Point mutations in a minibinder against archaeal ferritin

Target, ferritin from Archaea: MKPGKKTGELMNVQVTQEFLAAYKYFGMAAYFDSQSLQGFAHWMKVQAKEELSHAMKFYEHLHDRGSTVSLGSIEKQETNFASALAAVQEALAHEQRVTILINAIAEASEQEKDYPSRNFIGWFIAEQVEEESSAYLLIEQVKMVGESKPSLLMLDRKLAKRE

Starting minibinder: GKKKEDEKSAKAFILLQEAAKQYKGADPETVFALFLLILLMLGVEDEADYLLKNSKNATEFVESFEEFIKKHF

All structures and binding effects described here are model predictions, and experiments might show something different.

The first mutant, D49S, ranked better than the starting design. In the binder's third helix, D49 had rested against target F26 with its carboxylate close to that of target D33. Serine only grazed target F26 and K45, so the gain probably came from removing the repulsion between like charges. This mutant became the template, the design on which further mutations were made and against which they were judged.

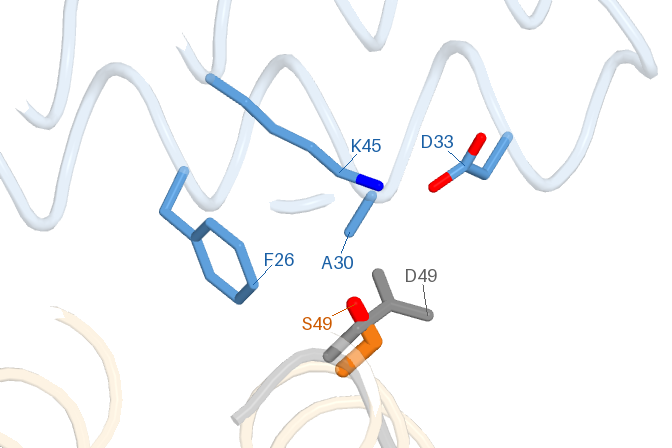
D49S is shown with the old side chain in gray, the new one in orange, and target F26, A30, D33 and K45 in blue. The close-ups each come from a single predicted structure, whose polar contacts are dashed; the description keeps to bonds found in a majority of the models.

A19H, in the first helix, was expected to be a weaker binder than the template. The alanine had lain against L71 in a target loop. Histidine kept that contact and reached target S70, while binder L37 gained contacts elsewhere. A bulky, polar ring may suit the spot beside this leucine less well than a methyl group does.

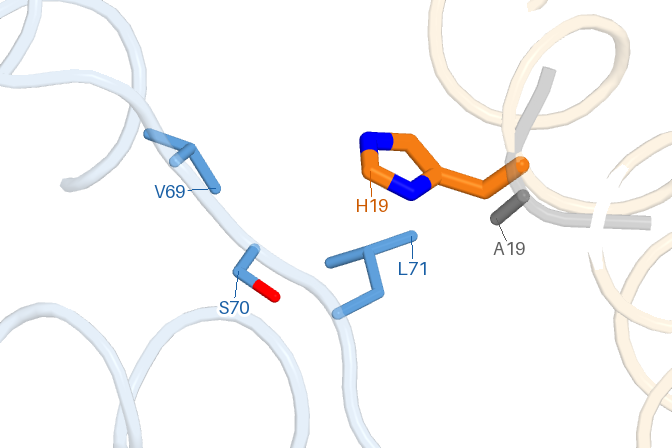
A19H is shown with target V69, S70 and L71.

N54S also ranked worse. Neither side chain at this third-helix position touched the target steadily, so the effect was presumably indirect. Binder L15 lost target L71, and binder Y23 lost its hydrogen bond to the backbone of target S73. New contacts from binder D27 and L37 apparently did not compensate.

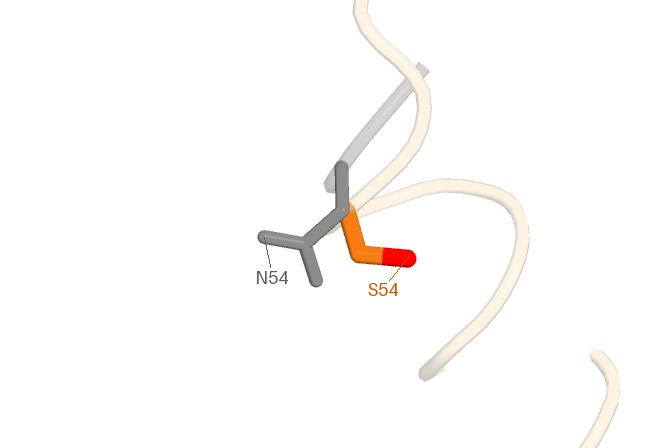
N54S is shown, with no target residue near enough to draw.

With E45K, the design was expected to be a much weaker binder. E45, in the third helix, had lain against target K49 and formed a salt bridge with it. The mutant bound in a different pose, with its lysine beside target G72 and S73. Turning an attraction into a repulsion probably disfavored the original arrangement.

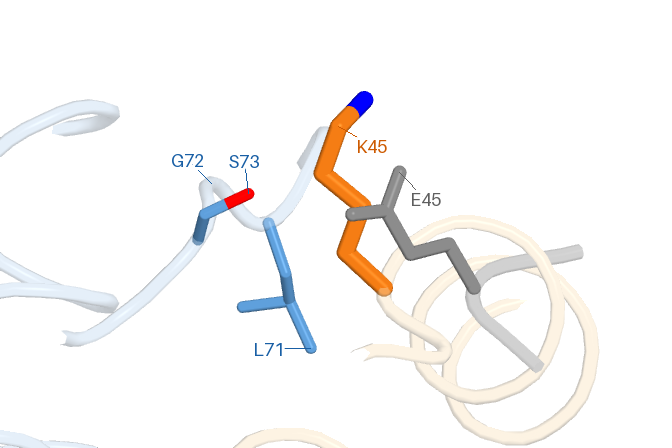
E45K is shown with target L71, G72 and S73, the old binder being laid onto the new pose.

F32L, in the second helix, ranked better than the template. Phenylalanine and leucine both leaned on target Y23, so the contacts alone did not explain the difference. The smaller, more flexible leucine may have fitted more easily against the tyrosine ring while keeping the contact hydrophobic. The mutation was retained, making D49S + F32L the template.

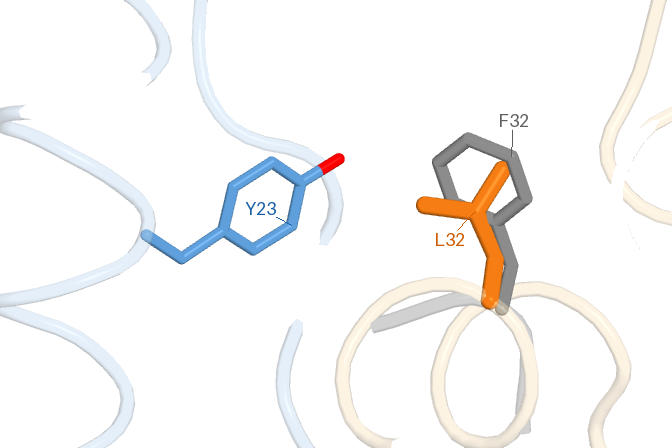
F32L is shown with target Y23.

At the next position along that helix, A33I ranked far worse. The alanine had nestled against target Y23 and I74, whereas the mutant could not be placed on the target with confidence. The likely reading is that this space accommodates a methyl group but is too tight for a branched side chain, even a hydrophobic one.

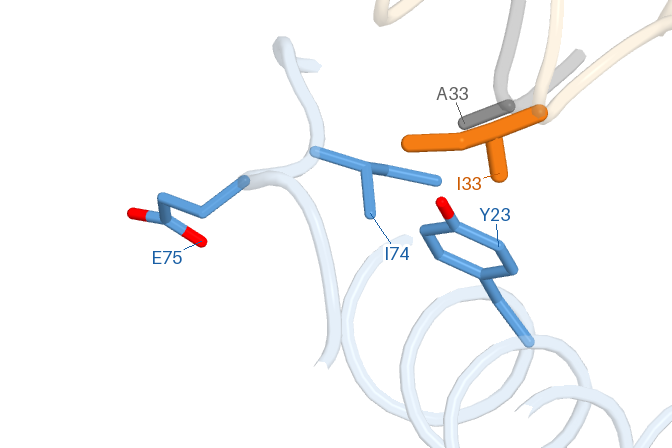
A33I is shown with target Y23, I74 and E75.

E45D was expected to be a far weaker binder, although it preserved the negative charge. Aspartate still formed the salt bridge with target K49, but it no longer lay against that lysine as glutamate had. Together with E45K, this suggested that the position needs both the charge and the reach of glutamate's extra methylene group.

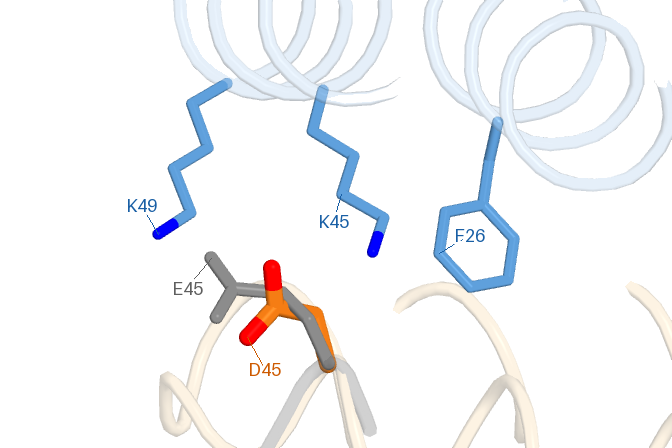
E45D is shown with target F26, K45 and K49.

The second-helix mutant L36I ranked worse than the template. Isoleucine touched the same target rings as leucine, Y23 and F26, but its neighbors adjusted: binder L32 lost target Y23, while binder L37 and L52 gained it. Moving the branch point closer to the backbone may have disturbed a close fit against these aromatic residues.

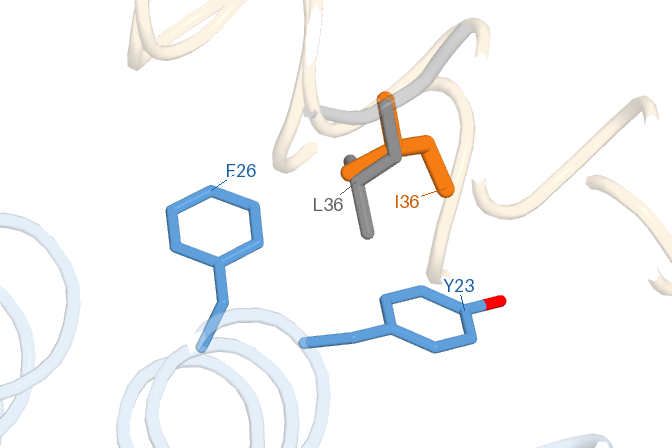
L36I is shown with target Y23 and F26.

A weaker binder was expected from Y23Q, in the binder's first helix. The tyrosine had covered target G72 and S73 and hydrogen-bonded to the backbone of target L71 and S73. Glutamine made no lasting contact, although binder D27 picked up a hydrogen bond to target S73. Polarity alone seemed insufficient without the ring's reach and flat surface.

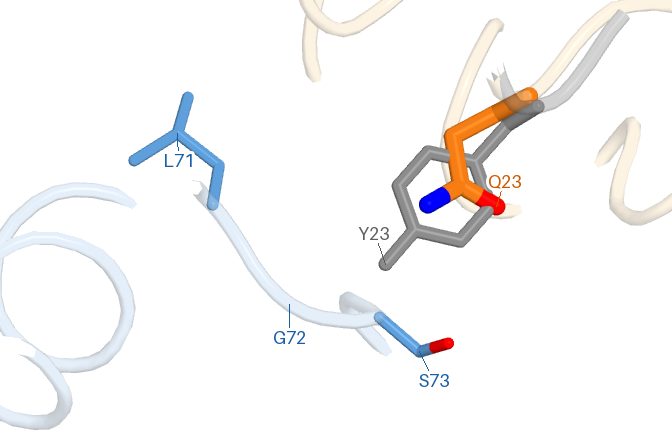
Y23Q is shown with target L71, G72 and S73.

V31A ranked about the same as the template. This second-helix position had no steady contact with the target as either valine or alanine. Binder Y23 lost its packing against target S73, evidently at little cost. The smaller side chain was tolerated, but the template kept its valine.

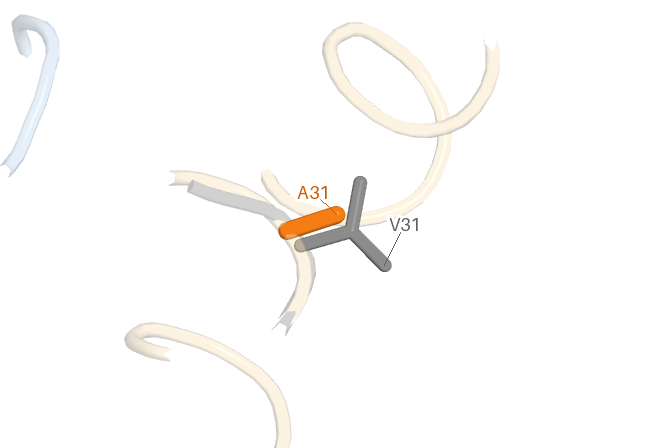
V31A is shown, with no target residue close enough to appear.

L51V, in the third helix, ranked far worse. Neither residue engaged the target directly, yet binder Y23 lost packing against target S73, binder L32 lost target Y23, and binder L36 lost target F26. Leucine may support the helices that present these side chains, a role that the shorter, less helix-friendly valine would fill poorly.

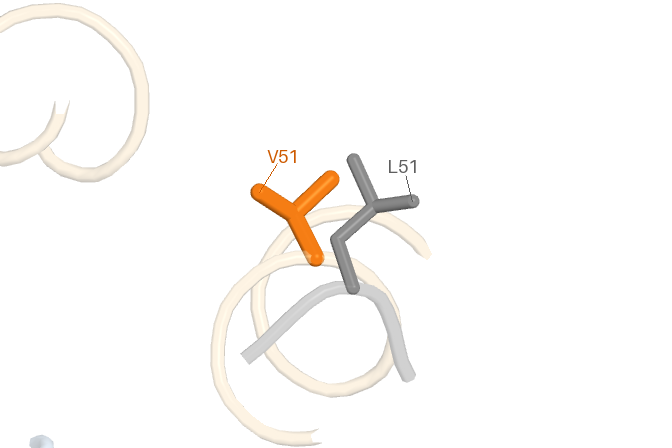
L51V is shown, with no target residue within drawing range.

The fourth-helix mutant F68I was likewise expected to be a much weaker binder. Position 68 made no steady target contact before or after, but the first helix changed its footing. Binder A12 and L15 gave up target M56, Y59 and L71, which met binder K11, I14 and E18 instead. The phenylalanine may normally brace that helix from within the fold.

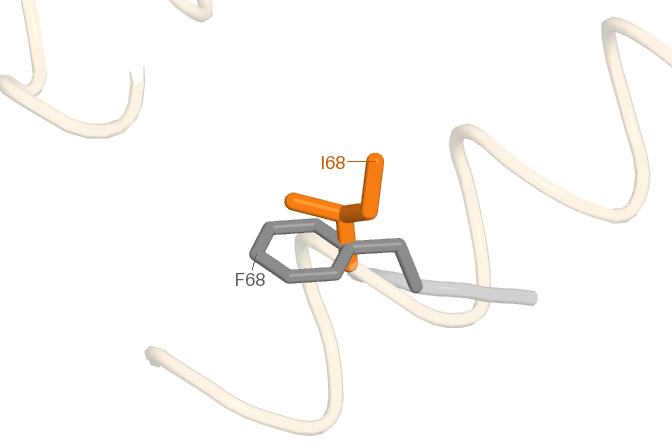
F68I is shown with the old binder laid onto the new pose and no target residue near enough to draw.

T30V, in the second helix, ranked far worse than the template. Threonine had sat against target S73 and hydrogen-bonded to the backbone of target I74. Valine has nearly the same shape but lacks the hydroxyl group; it held no steady contact, and the binder adopted another pose. The hydrogen bond therefore appeared to help fix the binder against this loop.

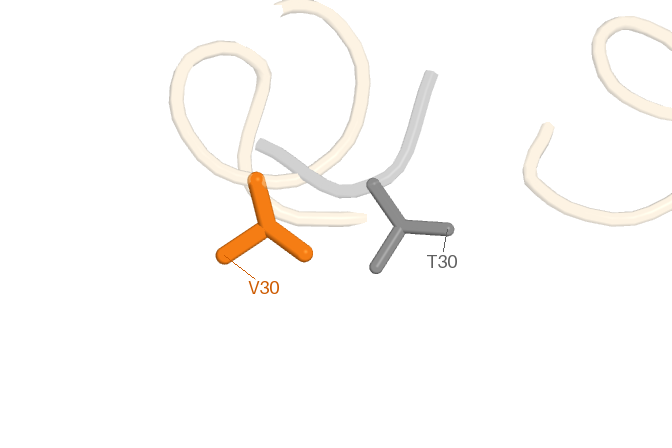
T30V is shown with the old binder laid onto the new pose and no target residue close enough to appear.

Reversing the neighboring charge with E29K gave what was expected to be a far weaker binder. The glutamate had only brushed target I74 and K76, yet the mutant had no reliable placement on the target. Such light contact explained little, though a lysine near target K76 could have replaced a favorable electrostatic interaction with repulsion.

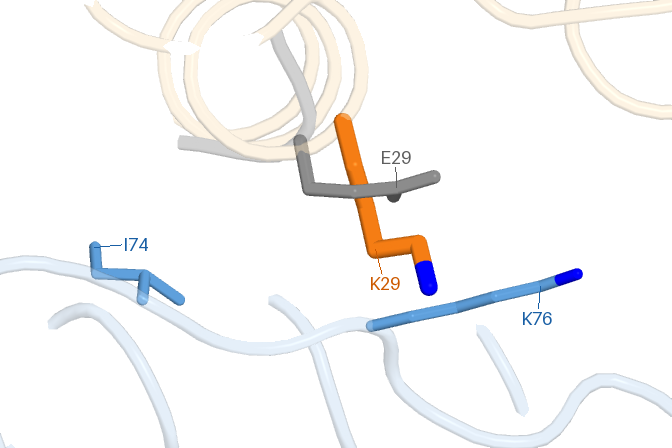
E29K is shown with target I74 and K76, the mutant being laid onto the template's pose.

L15F, in the first helix, ranked worse. Leucine had fitted against target F19, Y59 and L71, and phenylalanine kept these partners while adding target V69. Elsewhere, binder L34 reached target L71 and binder D46 paired with target K45, but binder Y23 lost target G72. The larger ring may have nudged the binder out of its preferred seating despite the added contacts.

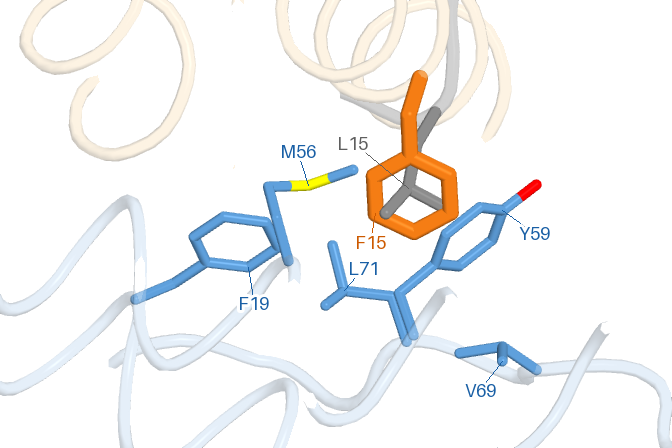
L15F is shown with target F19, M56, Y59, V69 and L71.

For L36F, the expectation was a much weaker binder. The new ring still met target Y23 and F26, but the third helix's contacts were rearranged. Binder A48 and L52 lost target F26, which touched binder E45 and S49 instead. E45 also stopped lying against target K49, while binder D46 gained a salt bridge to target K45. The extra bulk probably crowded the site.

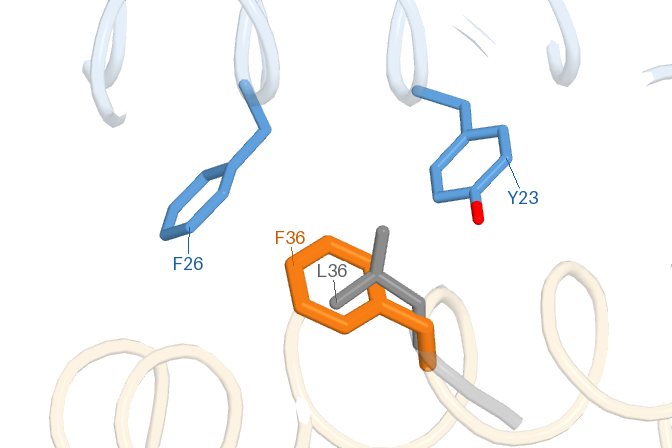
L36F is shown with target Y23 and F26.

A12E, in the first helix, ranked far worse than the template. The alanine had made a nonpolar contact with target M56, and with glutamate there the prediction settled on no dependable binding arrangement. A longer, charged side chain would be costly to bury against methionine, so size and charge may both have contributed.

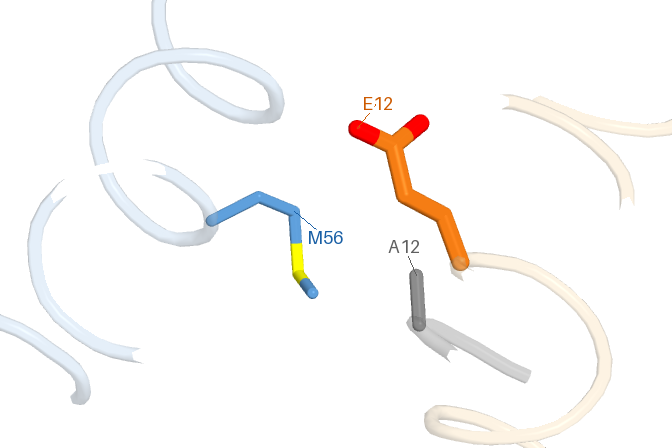
A12E is shown with target M56.

One helical turn away, L16Y was expected to be a weaker binder. Leucine had touched target F19, whereas tyrosine found no steady partner. As with F68I, binder K11, I14 and E18 took over target M56, Y59 and L71 from binder A12 and L15. The larger ring apparently could not occupy the leucine's place, and the helix presented a more polar face.

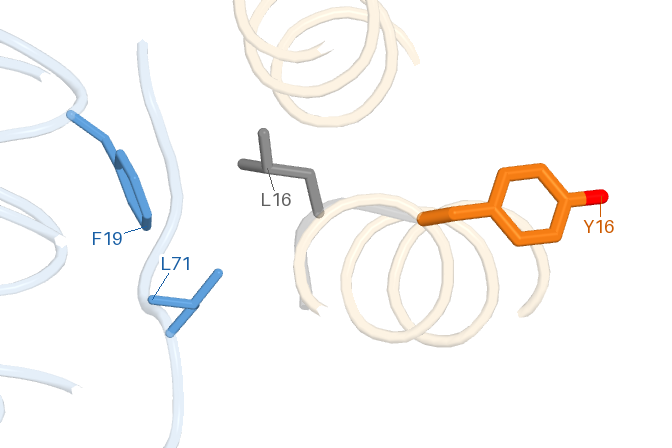
L16Y is shown with target F19 and L71.

L36A ranked far worse than the template. Alanine still touched target Y23 and F26, but binder L52 lost target F26, while binder L37 gained target Y23 and binder L40 gained target A48 and K49. The interface may have shifted around an underfilled space. With isoleucine and phenylalanine also disfavored, the site seemed to select for both the volume and the shape of leucine.

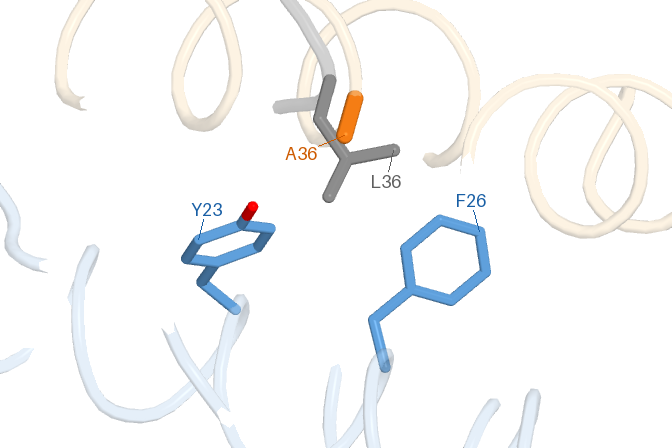
L36A is shown with target Y23 and F26.

The best design overall was D49S + F32L, which ranked far better than the starting minibinder and had a confidently predicted interface.

Final minibinder: GKKKEDEKSAKAFILLQEAAKQYKGADPETVLALFLLILLMLGVEDEASYLLKNSKNATEFVESFEEFIKKHF

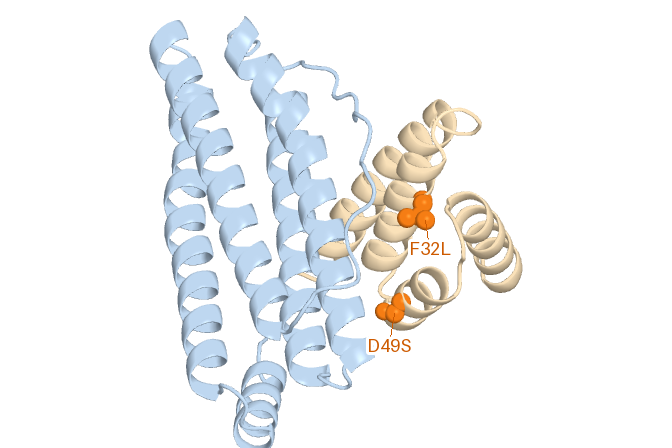
The final complex is shown with the target in pale blue, the binder in pale orange and the side chains that differ from the start as orange spheres.

For this ferritin surface, the predictions favored a closely fitted, mostly aliphatic binder face. Leucines at binder positions 32 and 36 suited target Y23 and the adjoining F26, while leucines at 15 and 16 suited the patch around target F19. Aromatic side chains fared worse at all four positions. Alanine was preferred to the larger residues tried at 12, 19 and 33, opposite target M56, L71 and the Y23 and I74 pair, respectively. Binder L37, L40, M41, A48 and L52 completed the nonpolar face but were not varied.

The favored polar groups were precisely placed: tyrosine at binder position 23 and threonine at 30 to hydrogen-bond with the backbone of the target loop from L71 to I74, and glutamate at 45 to lie against target K49 and pair with its charge. Position 29 did better with glutamate than lysine near target K76, and position 49 with neutral serine than aspartate near target D33. Away from the interface, the predictions favored keeping binder L51, N54 and F68. The changes they disfavored were extra bulk in tight spaces, underfilling position 36, loss of the hydrogen bonds to the loop, and like charges facing each other across the interface.